Researcher: How does the starting design, an 82-residue minibinder, sit on its target, a TIGR02444 family protein from Hypericibacter?

Target: MSEEAGRAFWNFSLEHYGKPGLPPAVIGLQNRLGADVNLLLYGCWAAAQGRSLGETDIAQADATIQLWREQVVEPLREVRNRLKPGVAPVSAEASMTLRKRVLDAEIAGEELAQHALAALLPAAKAAGNPAAAARRHVEIYLARLAKPLGPEDQAAVETLIRGCFG

Starting binder: SRGLLERLKEANPELYDKIMDARDRYPDDPREYLSEVRELLRKSGDPSITDLRQEILRLIYAASLMAEDDSDKEYDISGMED

A model of the two together, with the target as the first chain:
Amino acid sequence: MSEEAGRAFWNFSLEHYGKPGLPPAVIGLQNRLGADVNLLLYGCWAAAQGRSLGETDIAQADATIQLWREQVVEPLREVRNRLKPGVAPVSAEASMTLRKRVLDAEIAGEELAQHALAALLPAAKAAGNPAAAARRHVEIYLARLAKPLGPEDQAAVETLIRGCFG
Amino acid sequence: SRGLLERLKEANPELYDKIMDARDRYPDDPREYLSEVRELLRKSGDPSITDLRQEILRLIYAASLMAEDDSDKEYDISGMED
């Protein structure tokens, strides 16, 4: 059972995500390229575990959580975003209160996605240092998104790697 | 119901005291307060607070997501307080 691996991945994500500069870097990759935060962090976590992700592994990981992302996590995020300016006739205060509860559900959905990803962690070991392996994993994932990486995207990847390994 | 800080005080009063000292140093800067809380939790290594550590880190993660969506909104630390 991979319950322990899923908890390890989720703990890794909670520990690193809040580091300076990391949230805007990761959100920027999401907004500009359509990157899934969980797959970005998975690339880093797999490297931290000494494991190697190839193109097939990353394609499988993305495919495995695609339906969950599209039908659960993204709709919750959309509702959370809609609640930010509010929707008549509900007051701004009541809307903000509901928004916090929707965010909690969204985060629970991300945790469940991370458990599913952790269960896929391959046995293949990475050579070299973990930061280099993480960069390779993230670059393979971003290449799947079929959008050219600009300087902002390259800087965001550097920030992500430095936050997780530096 | 008891907040995270009350539960932490019962489980690890020394770590609680350090977190309260951080709150006193950053009364108007919740971002810096939570940054220091994260570091204190990382340094602790106390296995008796493994669940509490995760709950606090989750609260910090949620606060960072809300702050990124609301450019002028400060970090919400109400879950840390009772």

Modeller: Every structure and outcome here is computed; none is measured. The binder mainly uses helix 4, laying Leu57, Tyr61, Leu65 and Met66 across a largely hydrophobic target patch that includes Trp10, Leu14, Tyr17, Leu103 and Ile107. Around it, binder Arg53 and Arg58 pair with target Glu15 and Asp104, while binder Asp69 and Asp70 meet the target's basic Arg80, Lys84 and Arg99.

Researcher: What does R58H do in helix 4?

Modeller: It is predicted to be damaging. Histidine still touches target Ile107 but loses arginine's salt bridge and backbone hydrogen bond to Asp104, probably because it is shorter and mostly uncharged.

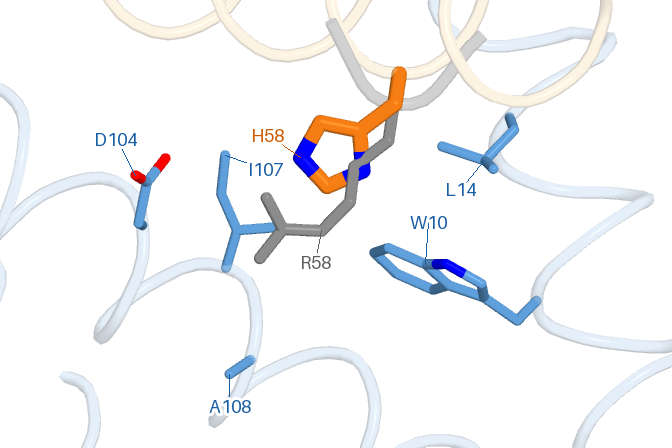
R58H near target Asp104 and Ile107, with the old side chain gray, the new one orange and target residues blue. These views use one predicted model apiece and draw its polar contacts as dashes; only those that persist from model to model count as bonds in the text.

Researcher: And D69F, further along that helix?

Modeller: This mutant ranks worse. Salt bridges to target Arg80 and Arg99 give way to packing against Ile27 and Arg77. A bulky ring may suit this largely polar area poorly.

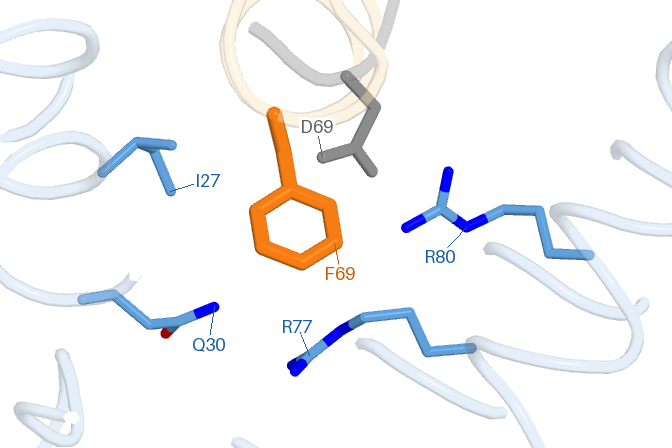
D69F near target Ile27, Arg77 and Arg80, with the old binder laid onto the new pose.

Researcher: How about R53L+R58K+L65V, all in helix 4?

Modeller: Predicted affinity decreases. The salt bridges to target Glu15 and Asp104 both disappear, even though lysine keeps a positive charge. Valine retains target Leu103 but no longer reaches Tyr17 or Ile107. Any of these losses could contribute.

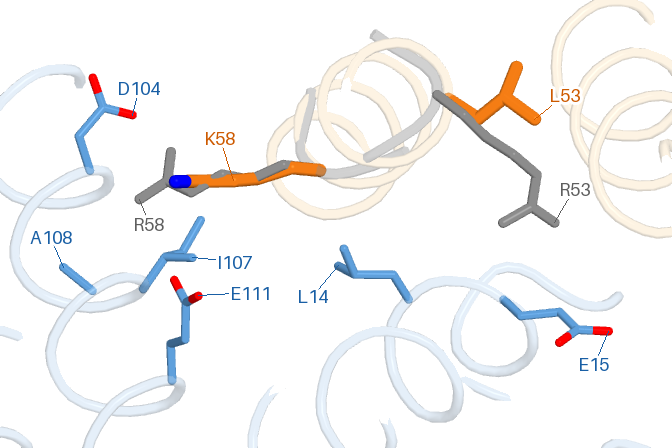
R58K and R53L near target Leu14, Glu15 and Asp104.

Researcher: What about L57I+R58N+E68I+K73W?

Modeller: It ranks far worse, with no reliable binding pose. In the parent sequence, the three helix positions contact target Leu14, Asp104 and the Pro23 region respectively, while the loop lysine has no steady partner. The cause cannot be isolated.

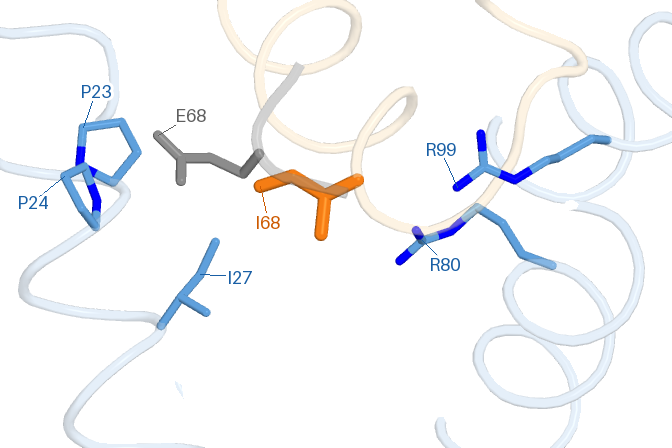
E68I laid onto the earlier design's pose, near target Pro23, Pro24 and Ile27.

Researcher: And L65H alone?

Modeller: Predicted affinity increases, and this becomes the parent sequence. Leucine only packs against target Tyr17, Leu103 and Ile107; histidine keeps Ile107 and hydrogen-bonds to Tyr17 and Glu106. That suggests a compact polar ring can satisfy polar groups bordering the hydrophobic patch.

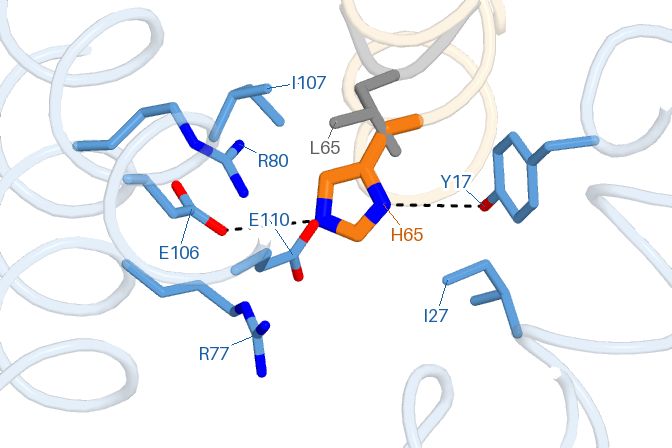
L65H among target Tyr17, Glu106 and Ile107.

Researcher: What happens with S78A, in the binder's tail?

Modeller: It ranks worse. Alanine still touches target Lys100 but lacks serine's hydroxyl, and the lost hydrogen bond plausibly explains the cost.

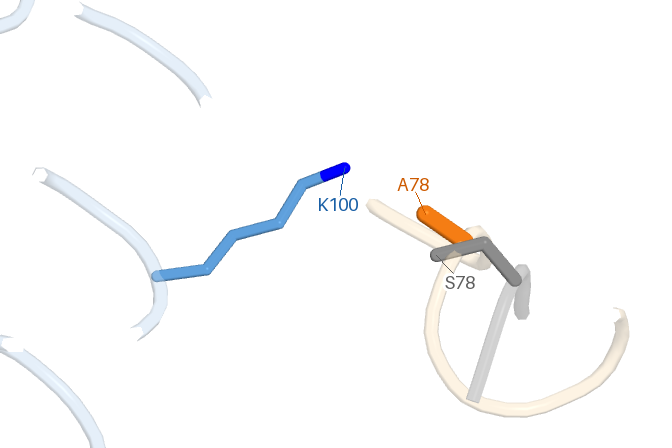
S78A beside target Lys100.

Researcher: How does R38H+Q54Y+S64L fare?

Modeller: It is predicted to be advantageous, and all three changes carry forward. In helix 3, binder His38 keeps arginine's packing and adds hydrogen bonds to the backbone of target Leu14 and Glu15. In helix 4, Tyr54 covers target Trp10 and Leu14 and hydrogen-bonds to Trp10, whereas glutamine only grazes the surface. Binder Leu64, like serine, meets target Tyr17 and Pro23. The gain belongs to the combination.

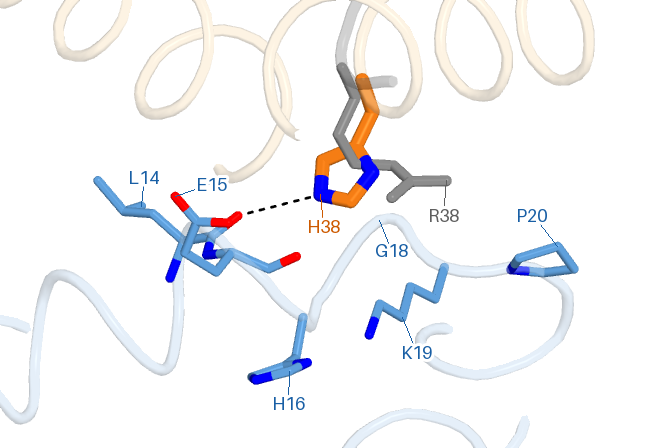
R38H near target Leu14, Glu15, Gly18 and Lys19.

Researcher: And L64E+M66R+E74K?

Modeller: Predicted affinity decreases. Glutamate keeps leucine's neighbours but brings a charge against target Tyr17 and Pro23. Arginine, replacing neutral methionine, sits near target Arg99 and may repel it. The loop lysine also forfeits a salt bridge to target Lys84.

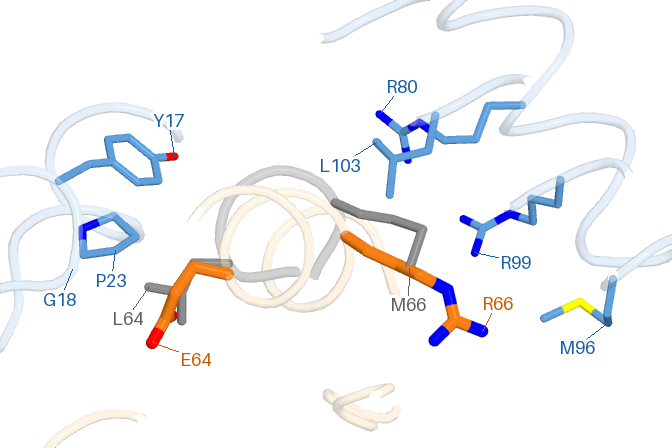
M66R and L64E near target Tyr17, Pro23, Arg99 and Leu103.

Researcher: What comes of R42E+Y61W+D72K?

Modeller: This mutant is predicted to be severely damaging. Binder Glu42, in helix 3, turns a like-charge encounter with target Lys19 into a salt bridge, but the loop's Lys72 loses the bridge to target Lys84. Binder Trp61 gains target Ser13 and Leu41 while leaving Ile107. Its larger ring may unsettle helix 4, though that effect is not isolated.

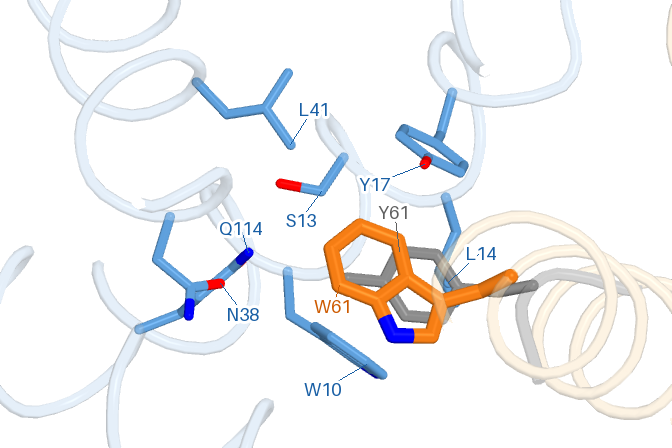
Y61W among target Trp10, Ser13, Leu14, Tyr17 and Leu41.

Researcher: What about M66W, in helix 4?

Modeller: It ranks worse. Tryptophan keeps target Arg80 and Leu103, leaves Arg99 and hydrogen-bonds to Glu106. Meanwhile binder His65 loses target Glu106 and Ile107, so the large ring seems to compete with its neighbour.

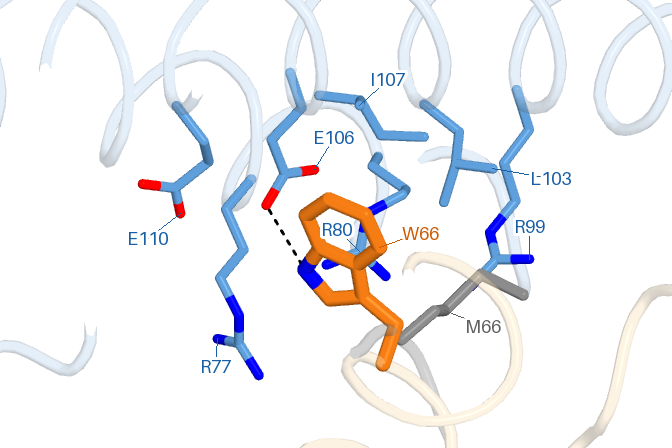
M66W near target Arg80, Leu103 and Glu106.

Researcher: And R53F+A62V+D69K, along the same helix?

Modeller: The combination is predicted to be damaging. Phenylalanine gives up the bridge to target Glu15, while valine keeps alanine's partners, Leu103 and Ile107. Lysine trades target Arg80 for bridges to Glu106 and Glu110, but lies near positive Arg77. The new pairings apparently do not offset the costs.

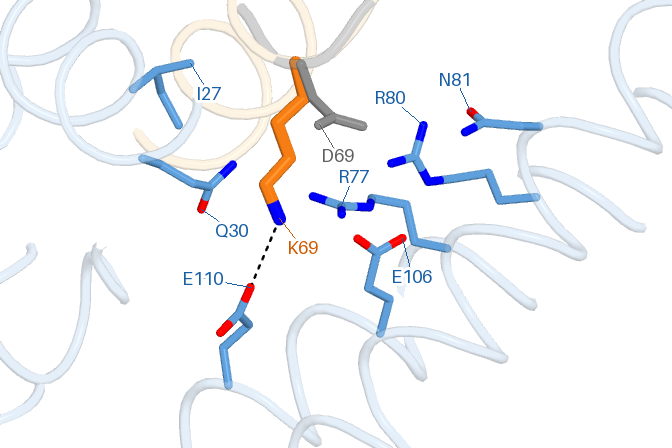
D69K near target Arg77, Arg80, Glu106 and Glu110.

Researcher: How does S35E+Y54L+M66A+D69Q compare?

Modeller: It ranks better and becomes the parent sequence. Glutamine exchanges the bridge to target Arg80 for a hydrogen bond to Gln30 and contact with Ile27. Alanine retains only target Leu103, leucine shifts from Trp10 and Leu14 to Asn11, and glutamate in helix 3 rests against Pro20, which serine merely brushes. No single change can claim the gain.

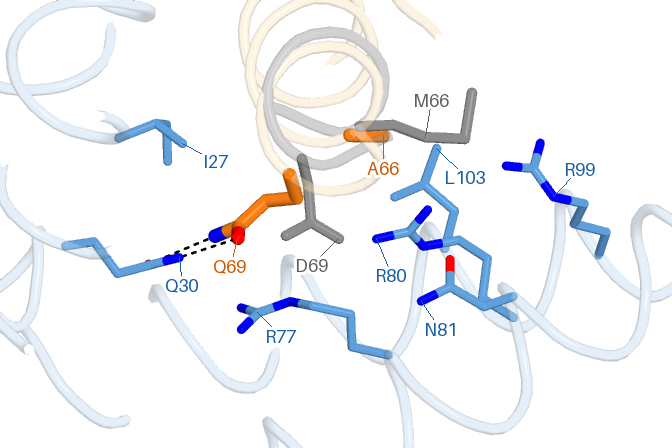
D69Q and M66A near target Ile27, Gln30, Arg77 and Leu103.

Researcher: What does the reversal L54Y do?

Modeller: It is predicted to be tolerated, ranking about the same, so leucine stays. Tyrosine regains target Trp10 and Leu14, hydrogen bond included, but these extra contacts bring no evident benefit.

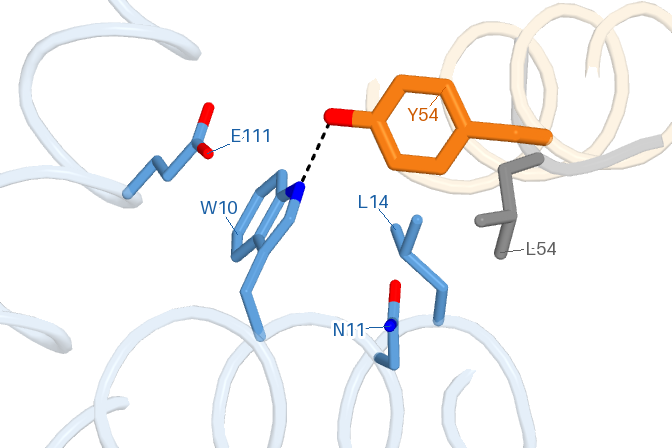
L54Y near target Trp10, Asn11 and Leu14.

Researcher: And A62P+H65V+E68D+E74A?

Modeller: Predicted affinity decreases sharply, and no trustworthy pose emerges. Proline may disrupt helix 4, and valine cannot make histidine's hydrogen bonds, now to target Tyr17 and Glu110. The replaced glutamates also serve the target's Pro23 region and Lys84, so several causes are possible.

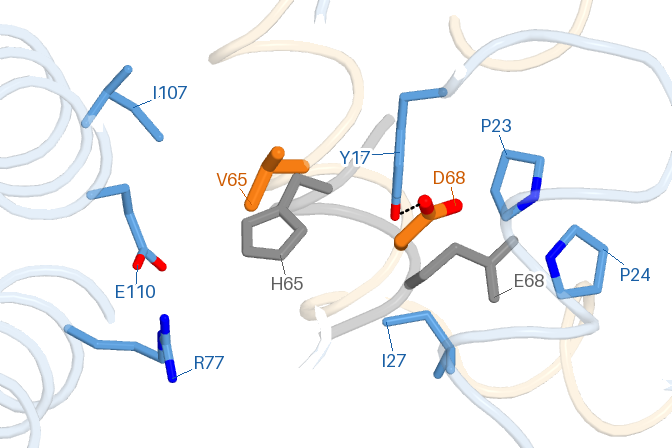
H65V and E68D near target Tyr17, Pro23, Pro24 and Glu110.

Researcher: What about E74D, in the loop?

Modeller: Predicted affinity is essentially unchanged, and the parent sequence stays. Aspartate preserves the salt bridge to target Lys84, suggesting that charge matters more than length here.

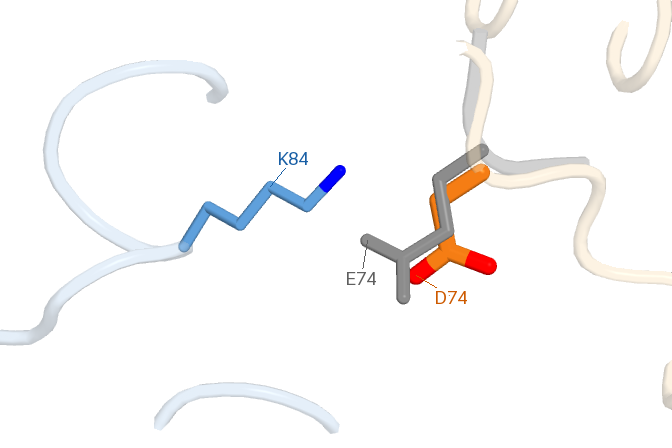
E74D beside target Lys84.

Researcher: And E35F+R58F+Q69Y+D70A?

Modeller: This mutant ranks worse. Binder Phe35 spreads around target Pro20, and binder Tyr69 keeps the hydrogen bond to target Gln30. However, binder Phe58 loses target Asp104, and binder Ala70 loses target Arg80 and Arg99. Added aromatic packing seems unable to replace those salt bridges.

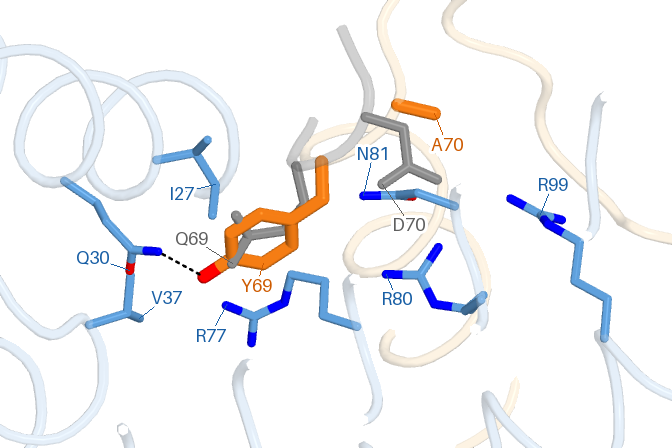
Q69Y and D70A near target Gln30, Arg77, Arg80 and Arg99.

Researcher: Which design is best overall?

Modeller: The one carrying S35E+R38H+Q54L+S64L+L65H+M66A+D69Q. It ranks far better than the start, with a confidently predicted interface.

Final binder: SRGLLERLKEANPELYDKIMDARDRYPDDPREYLEEVHELLRKSGDPSITDLRLEILRLIYAALHAAEQDSDKEYDISGMED

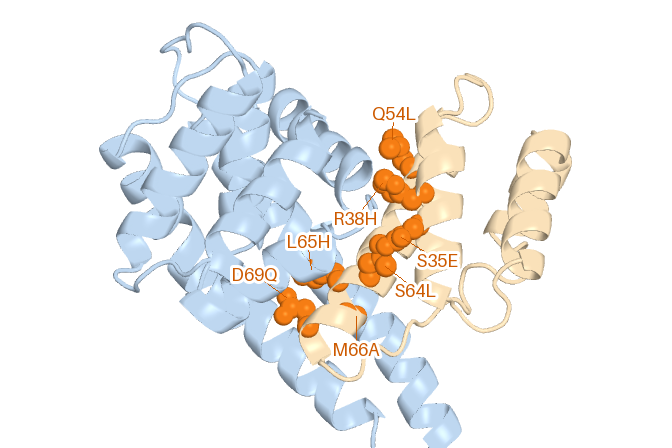
The final complex, target pale blue and binder pale orange, with side chains that differ from the start as orange spheres.

Researcher: What does this target want from a binder?

Modeller: The predictions favor a helix with a nonpolar centre and well-placed polar edges. Binder Tyr61, Ala62, Leu64 and Ala66 cover the hydrophobic patch. Single changes support a long, positive arginine at binder position 58, facing target Asp104, and a hydrogen-bonding histidine at 65, near target Tyr17. They also support serine at 78 and either acid at 74.

Evidence from combinations is less certain. It favors binder His38 against the target backbone, Gln69 facing target Gln30, Arg53 facing target Glu15, and acids at 70 and 72 beside the target's basic patch. Binder position 54 accepts leucine or tyrosine.

The predictions discourage tryptophan at binder position 66, phenylalanine at 69 and, more tentatively, tryptophan at 61, proline within helix 4, and positive charges near target Lys84 or Arg99.